Biochemist: What is the target, and where does the binder sit?

Structural biologist: It is a bacterial DUF86 domain-containing protein. The binder, a nanobody, sits on a mostly helical surface with flanking loops, where hydrophobic and acidic side chains mix. All structures and outcomes here are computed, not measured, and real binding may differ.

Biochemist: The target sequence is: MKDRYIFIAAALESIELIQSYIEGYDLTGFLADRKTQDAVIRNLEIIGQALKDFGIETLLAEQPNMPWREIAGMRNVLAHEYLGVDSVMVWETVQTHLDTLQQALETIMEQPNL

The starting nanobody is: QVQLQESGGGLVQAGGSLRLSCTTSGLTEFIILTSWFRQAPGEEREFVGAIRWRSGSTDYADSVKGRFTISRDNAKNTFYLQMNSLKTEDTAVYYCAAGLLYGSRNEEYYDYWGQGTQVTVSS

Predicted complex (target, then binder):
Amino acid sequence: MKDRYIFIAAALESIELIQSYIEGYDLTGFLADRKTQDAVIRNLEIIGQALKDFGIETLLAEQPNMPWREIAGMRNVLAHEYLGVDSVMVWETVQTHLDTLQQALETIMEQPNL
Amino acid sequence: QVQLQESGGGLVQAGGSLRLSCTTSGLTEFIILTSWFRQAPGEEREFVGAIRWRSGSTDYADSVKGRFTISRDNAKNTFYLQMNSLKTEDTAVYYCAAGLLYGSRNEEYYDYWGQGTQVTVSS
Repeated sequence: MKDRYIFIAAALESIELIQSYIEGYDLTGFLADRKTQDAVIRNLEIIGQALKDFGIETLLAEQPNMPWREIAGMRNVLAHEYLGVDSVMVWETVQTHLDTLQQALETIMEQPNL
Repeated sequence: QVQLQESGGGLVQAGGSLRLSCTTSGLTEFIILTSWFRQAPGEEREFVGAIRWRSGSTDYADSVKGRFTISRDNAKNTFYLQMNSLKTEDTAVYYCAAGLLYGSRNEEYYDYWGQGTQVTVSS
């Protein structure tokens, strides 16, 4: 149980990396920077996999008002868009969800399931 | 989970107008893109249009551009398809769809779907 909390920590680290990479950007700047886009996409995939490895059913029990299944599935979605990931959608996903996800994971880290 | 429910379908004469509604419930704060698709009998489901929930920007299939308008009412968790200058080839079952983290013109990327509402345009 407590060993798998390394996956929550990994997801939080990837969230912080994304926040750092896009610091100071608006959408226009993000769309012009392919290297930052690729780094953000990679970290979204890491987040999805880390949450899957932690256990989606446990996440649902702890924070039922989060779309954990969809977050965990994002790796597959982004991988299937191999030639044409929609970077506007990536930006909007980050802007809409990343802070809420971070807060939910921090709450889980503070109150570990016994 | 998100539930979607279409309403407003029916029979209308060519050149007429019709407004479809899609009401969303559940984890609606996580919706990033909503779309309308349609399927005529014996055909593949096709994209009609989409609205991005953060920016409000819209995208339309060429076949409906200038005639159809998508809008959203954030207070009611509802989005709409206003269909003007209807043609008989617009006859189809219309579906609303919602993507929580990703979506596109490709129907495979939508997480949640309504059951569909029939629109019939008579000559």

Numbering runs sequentially along each chain, without an antibody scheme. Each variant is compared with the template, the best design so far. Take Y109M in CDR3, where the tyrosine lies against target V77 and hydrogen-bonds to E81. Is this variant predicted to be a poorer binder?

Structural biologist: No, a better one, and it becomes the template. Methionine touches target V77, H80 and E81. Binder Y102 and S104 now hydrogen-bond to E81, though binder R52 loses its salt bridge to target E92. The flexible side chain may let its neighbours settle more comfortably.

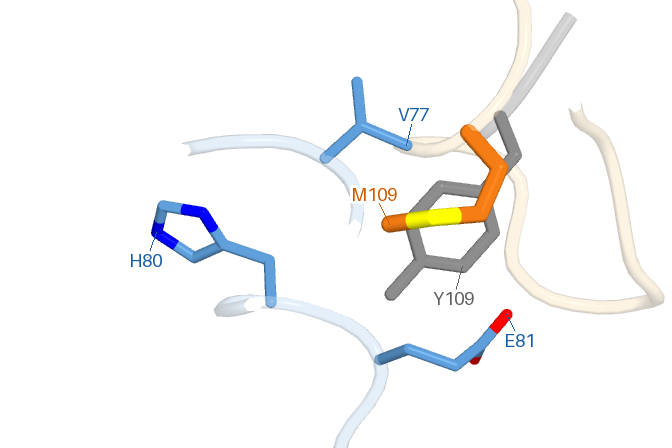
Y109M beside target V77, H80 and E81, with the old side chain gray, the new one orange and target residues blue. Dashes in these pictures mark polar contacts in a single prediction; some don't hold up in repeat predictions, and the text doesn't count them.

Biochemist: In CDR3, L101 contacts target E70, I71, T93 and H97. Should I prioritize L101V?

Structural biologist: There is no particular reason to; predicted binding is about unchanged, so the template stays. Valine keeps E70, I71 and a backbone hydrogen bond to T93, but loses H97. Small gains elsewhere, such as binder I32 reaching target T96, may offset the shorter reach.

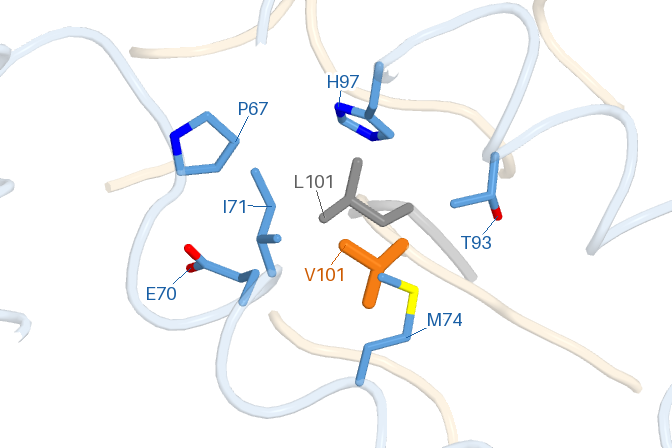
L101V among target E70, I71, M74, T93 and H97.

Biochemist: F30 in CDR1 rests against target M66, P67 and H97. What verdict would you give F30Y?

Structural biologist: Strongly unfavourable; expected binding drops sharply, and the nanobody cannot be placed reliably. The only addition is a hydroxyl, so I infer that this spot lacks room or a polar partner for it.

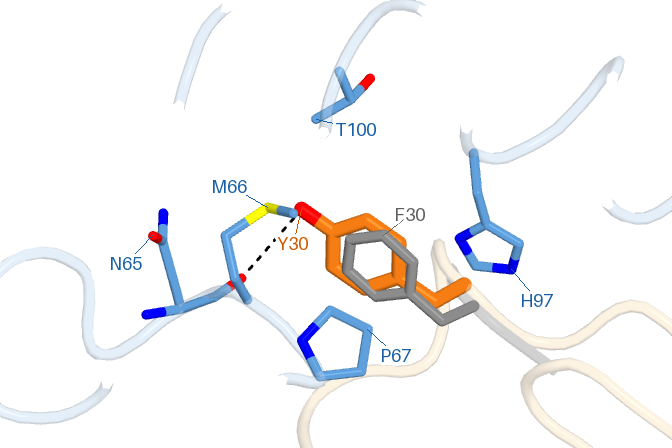
F30Y near target M66, P67 and H97.

Biochemist: Now S55G with L100F. S55 in CDR2 grazes target E92, and L100 in CDR3 contacts target E70. Is this a poorer binder than the template?

Structural biologist: Yes, far poorer in the prediction, with no dependable binding mode. The ring could crowd the surface near E70, or glycine could loosen CDR2; the pair doesn't separate those explanations.

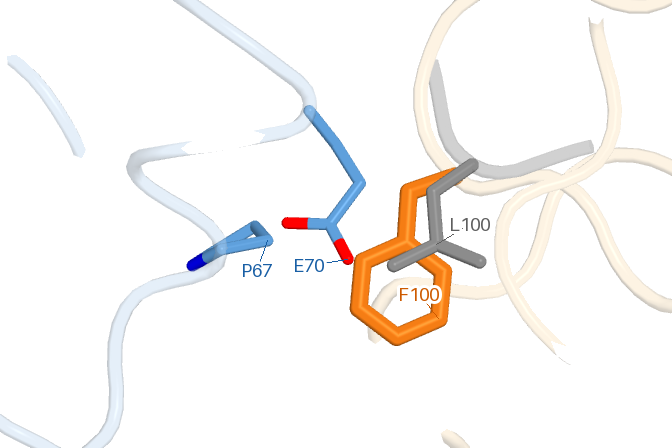
L100F next to target P67 and E70.

Biochemist: R52 in CDR2 forms a salt bridge with target D86 and lies along V88 and M89. Should I prioritize R52N?

Structural biologist: No, deprioritize it; predicted binding falls steeply and the arrangement of the complex becomes uncertain. Short, polar asparagine offers neither arginine's charge nor its long aliphatic stem, and either loss could matter.

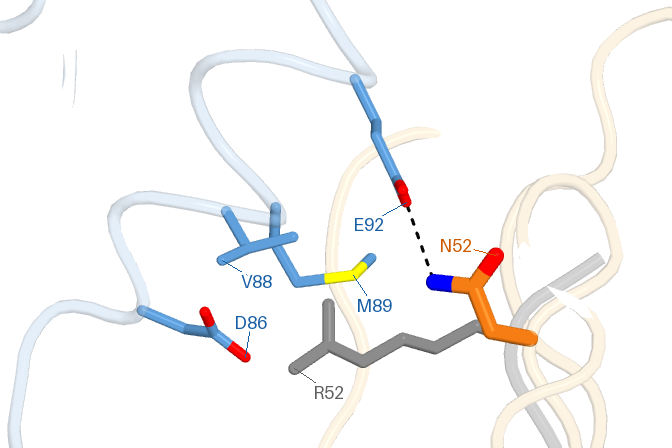
R52N with target D86, V88, M89 and E92.

Biochemist: What is your verdict on F30L plus Y102I? F30 has the contacts we discussed. Y102 in CDR3 touches target V77, L78, V85 and M89, and hydrogen-bonds to E81 and the D86 backbone.

Structural biologist: Very unfavourable; modelled binding goes far down, and no trustworthy complex emerges. Both aromatic rings give way to smaller side chains, probably leaving hydrophobic surfaces poorly covered, but I can't apportion the blame.

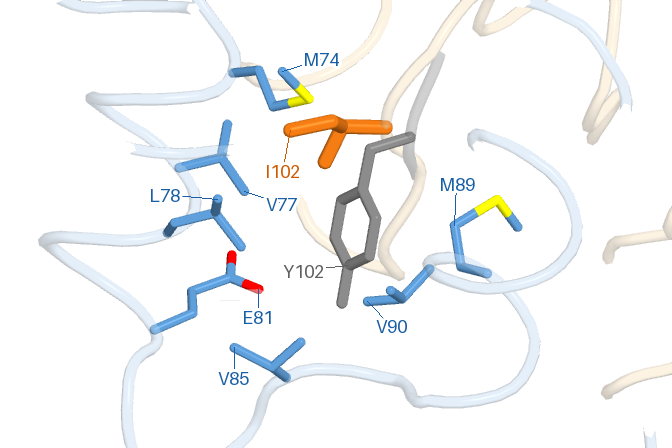
Y102I amid target V77, L78, E81, V85 and M89.

Biochemist: S104 in CDR3 hydrogen-bonds to target E81. Is S104H a poorer binder?

Structural biologist: Yes, it is predicted to be much poorer, and its position on the target is unresolved. Histidine can donate a hydrogen bond too, but its ring may not suit the geometry that serine adopts in this template.

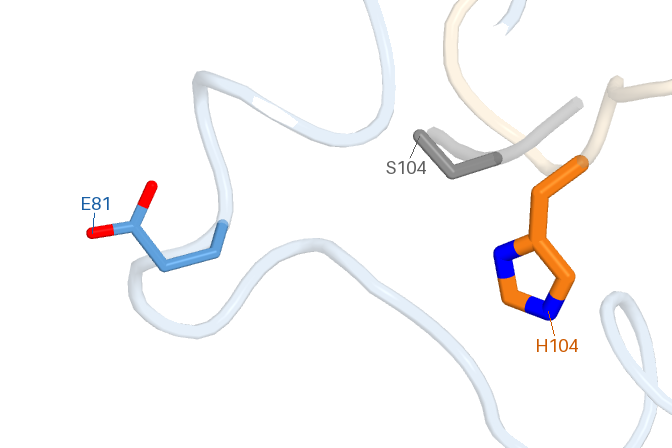
S104H beside target E81.

Biochemist: Should I prioritize L100I with L101N? Binder L100 touches target E70, while L101 contacts E70, I71, T93 and H97.

Structural biologist: No; expected binding falls heavily, again without a reliable placement. Asparagine puts a polar amide where leucine and valine both serve, and isoleucine's branching near the backbone may strain the loop. Either could be responsible.

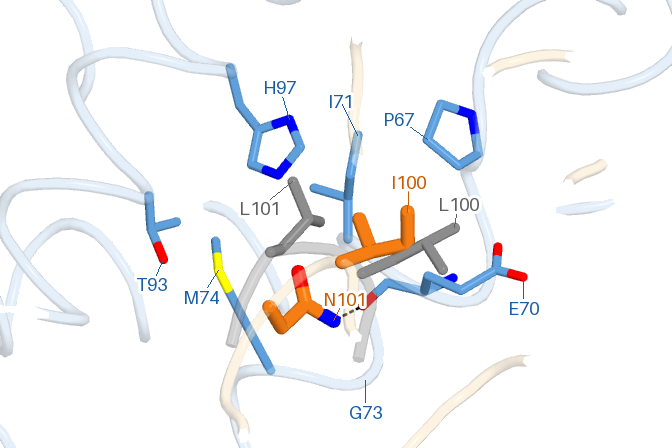
L101N and L100I facing target P67, E70, I71, T93 and H97.

Biochemist: Consider R52L with Y102F. Binder R52 pairs with target D86, and Y102 combines hydrophobic contacts with hydrogen bonds to target E81 and D86. Your verdict?

Structural biologist: Favourable; predicted binding goes up, and both mutations enter the template. F102 gives up those hydrogen bonds and nestles among target L44, M74, V77, L78, V85, V90 and T93, with its backbone bonded to T93. Losing the hydroxyl plausibly lets the ring sink into this hydrophobic pocket. L52 contacts target M89 and E92, and binder R54 gains a salt bridge to E92. Neither mutation earns the credit alone, but the D86 salt bridge is dispensable here, so R52N may have lacked mainly nonpolar surface.

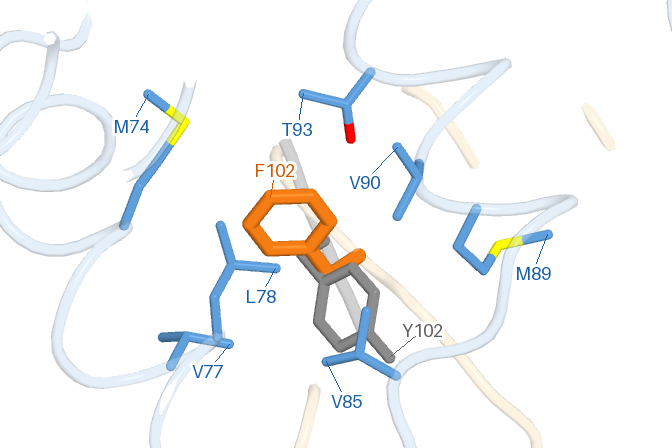
Y102F among target M74, V77, L78, V85, V90 and T93.

Biochemist: Next is L52I, F102G, S104L and Y112N together. Binder L52 touches target M89 and E92, F102 fills that pocket, S104 skims target L83 and G84, and Y112 in CDR3 hydrogen-bonds to target E70. Is this a poorer binder?

Structural biologist: Yes, poorer by prediction, so the template stands. I52 keeps leucine's partners and L104 reaches target M89, but G102 leaves the pocket empty and N112 only brushes E70. The missing ring is my main suspect, though it isn't isolated.

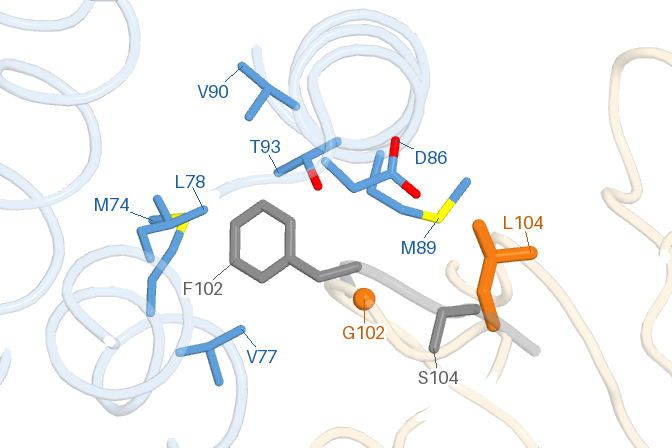
F102G and S104L with target M74, V77, L78, M89, V90 and T93.

Biochemist: Should I prioritize F30L with N106S? F30 now contacts target M66, P67, H97 and T100; N106 in CDR3 just grazes target Y82 and L83.

Structural biologist: No, deprioritize it; computed binding falls. L30 retains P67 and H97 but loses M66 and T100, while S106 has no lasting contact. Leucine probably covers too little of this patch, although the serine may contribute.

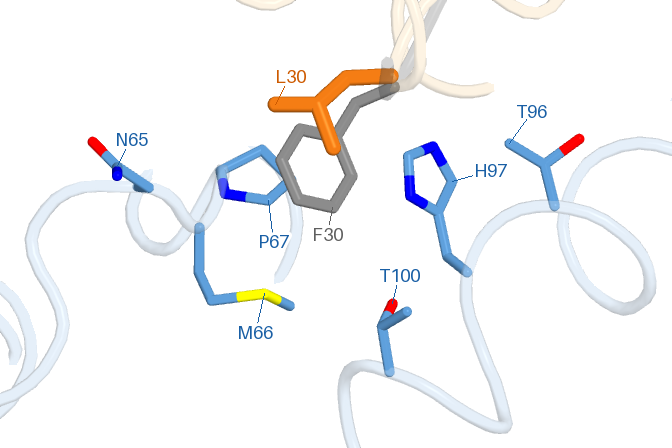
F30L near target M66, P67, H97 and T100.

Biochemist: What verdict would you give E29R, W53S, L101V and E108K combined? E29 in CDR1 brushes target T96, and W53 in CDR2 has no consistent contact. L101 touches target E70, M74, T93 and H97, and E108 in CDR3 skims target L83.

Structural biologist: Favourable; expected binding rises, and all four are carried forward. R29 hydrogen-bonds to target T100, V101 contacts E70, I71 and M74, K108 lightly meets E81, and S53 stays off the target. Swapping glutamates for basic residues may suit this acidic surface. L101V alone was neutral in an earlier template, which hints that the gain lies elsewhere.

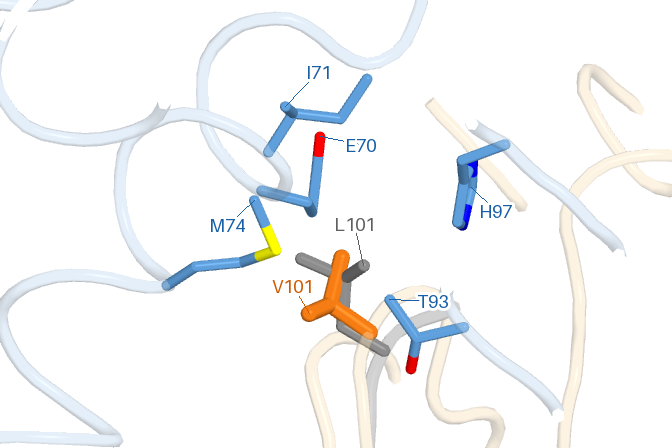
L101V with target E70, I71, M74, T93 and H97.

Biochemist: R54 in CDR2 forms a salt bridge with target E92 and touches Q95; L100 contacts target P67 and E70. Is R54N with L100V a poorer binder?

Structural biologist: Yes, the prediction is poorer, and we keep the template. N54 hydrogen-bonds to target E92 and T96, and V100 retains leucine's partners, though binder L27 loses target P67. Trading a charge pair for neutral hydrogen bonds is a plausible cost, but valine could share the blame.

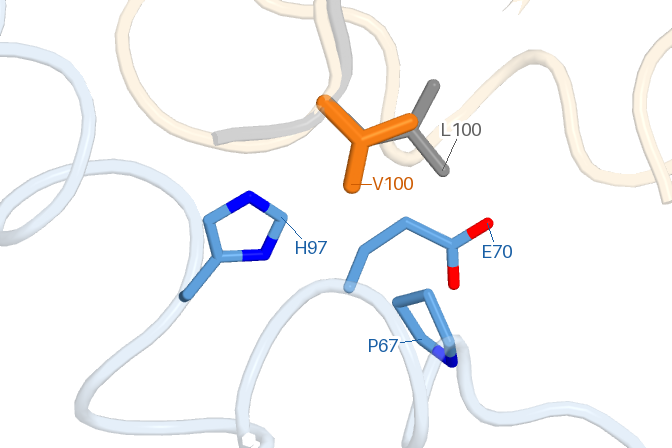
L100V beside target P67, E70 and H97.

Biochemist: L33 in CDR1 leans on target M89. Should I prioritize L33F?

Structural biologist: No; modelled binding declines. Phenylalanine finds no partner beyond M89, and the backbone hydrogen bond to target T93 shifts from binder F102 to V101. The extra bulk may nudge CDR3 out of its preferred position.

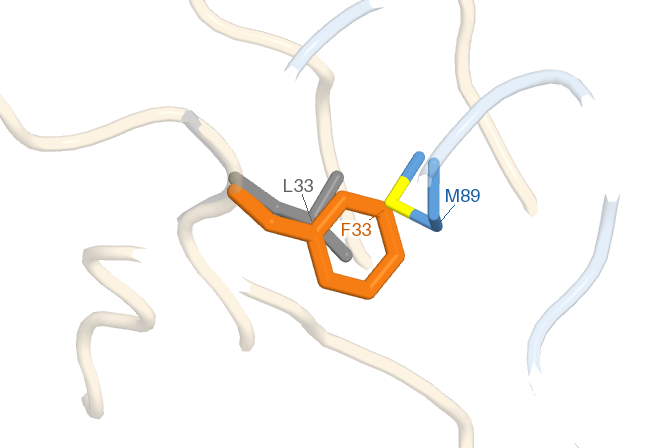
L33F against target M89.

Biochemist: I32 in CDR1 spans target M89, E92, T93 and T96, and R54 pairs with target E92. What verdict for I32M with R54Y?

Structural biologist: Strongly unfavourable; predicted binding drops a long way. M32 loses M89 and T96, while Y54 hydrogen-bonds to Q95 but cannot form the salt bridge. CDR2 gains backbone hydrogen bonds to E92, yet binder M109 loses target V77, and D111 and Y112 no longer lie against target E70. That suggests the nanobody shifts at CDR3's expense, through either mutation or both.

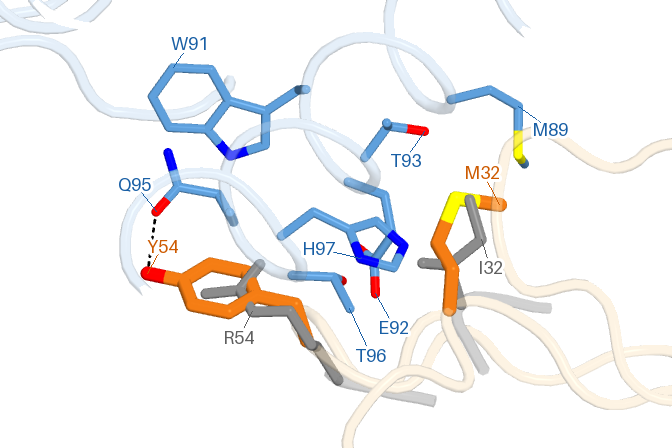
I32M and R54Y along target M89, E92, T93, Q95 and T96.

Biochemist: G99 in CDR3 makes no sustained contact with the target. Is G99A a poorer binder?

Structural biologist: No, it is predicted to be better, and it becomes the template. Alanine stays off the target too, though binder V101 gains contact with target T93. The contacts explain little; alanine may restrain the loop in its bound shape.

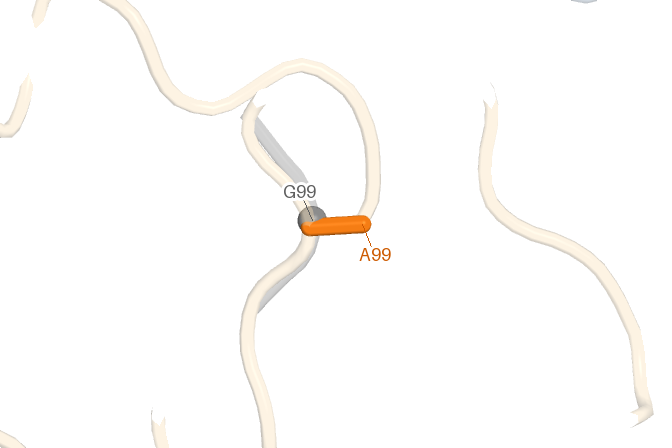
G99A, with no target residue close enough to be drawn.

Biochemist: L27 in CDR1 touches target N65 and P67. Should I prioritize L27M?

Structural biologist: There is no particular reason to; expected binding is about the same, and leucine stays. Methionine adds contact with target M66, but at this edge of the site its flexibility may cancel the benefit.

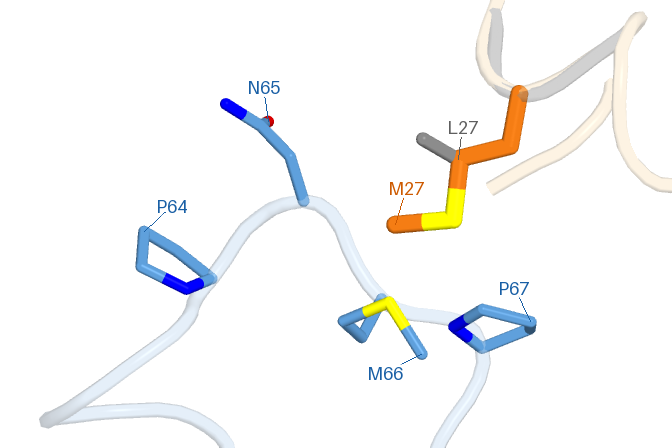
L27M beside target N65, M66 and P67.

Biochemist: Which design comes out best overall?

Structural biologist: The one carrying E29R, R52L, W53S, G99A, L101V, Y102F, E108K and Y109M. It is predicted to bind far better than the start, with a confidently modelled interface.

Its sequence is: QVQLQESGGGLVQAGGSLRLSCTTSGLTRFIILTSWFRQAPGEEREFVGAILSRSGSTDYADSVKGRFTISRDNAKNTFYLQMNSLKTEDTAVYYCAAALVFGSRNEKMYDYWGQGTQVTVSS

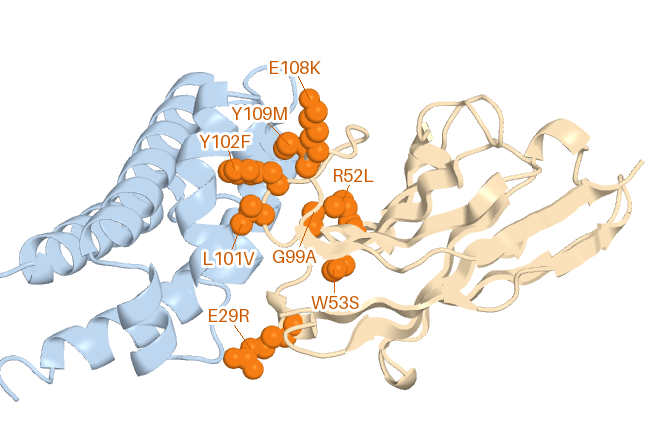
The whole final complex, with the target pale blue, the binder pale orange and side chains that differ from the start as orange spheres.

Biochemist: So what does this target want from a binder?

Structural biologist: The predictions favor hydrophobic side chains of well-matched size. Binder F102 fills the pocket around target M74, V77, L78 and V90, while F30 covers target M66, P67 and H97. Binder I32, L33 and L52 gather around target M89, L100 and V101 lie by target E70, and M109 meets target V77. Position 101 accepts leucine or valine, position 27 leucine or methionine, and position 99 prefers alanine to glycine. The favored polar contacts are binder R54's salt bridge to target E92 and Y112's hydrogen bond to target E70, and basic residues at binder 29 and 108 may help.

The predictions argue against tyrosine at binder position 30, phenylalanine at 33, asparagine at 52 and, in the template where it was tried, histidine at 104. Less certainly, because those mutations came in combinations, they discourage shrinking the rings at 30 and 102, replacing L100 or I32, making 101 polar, or removing the charge at 54.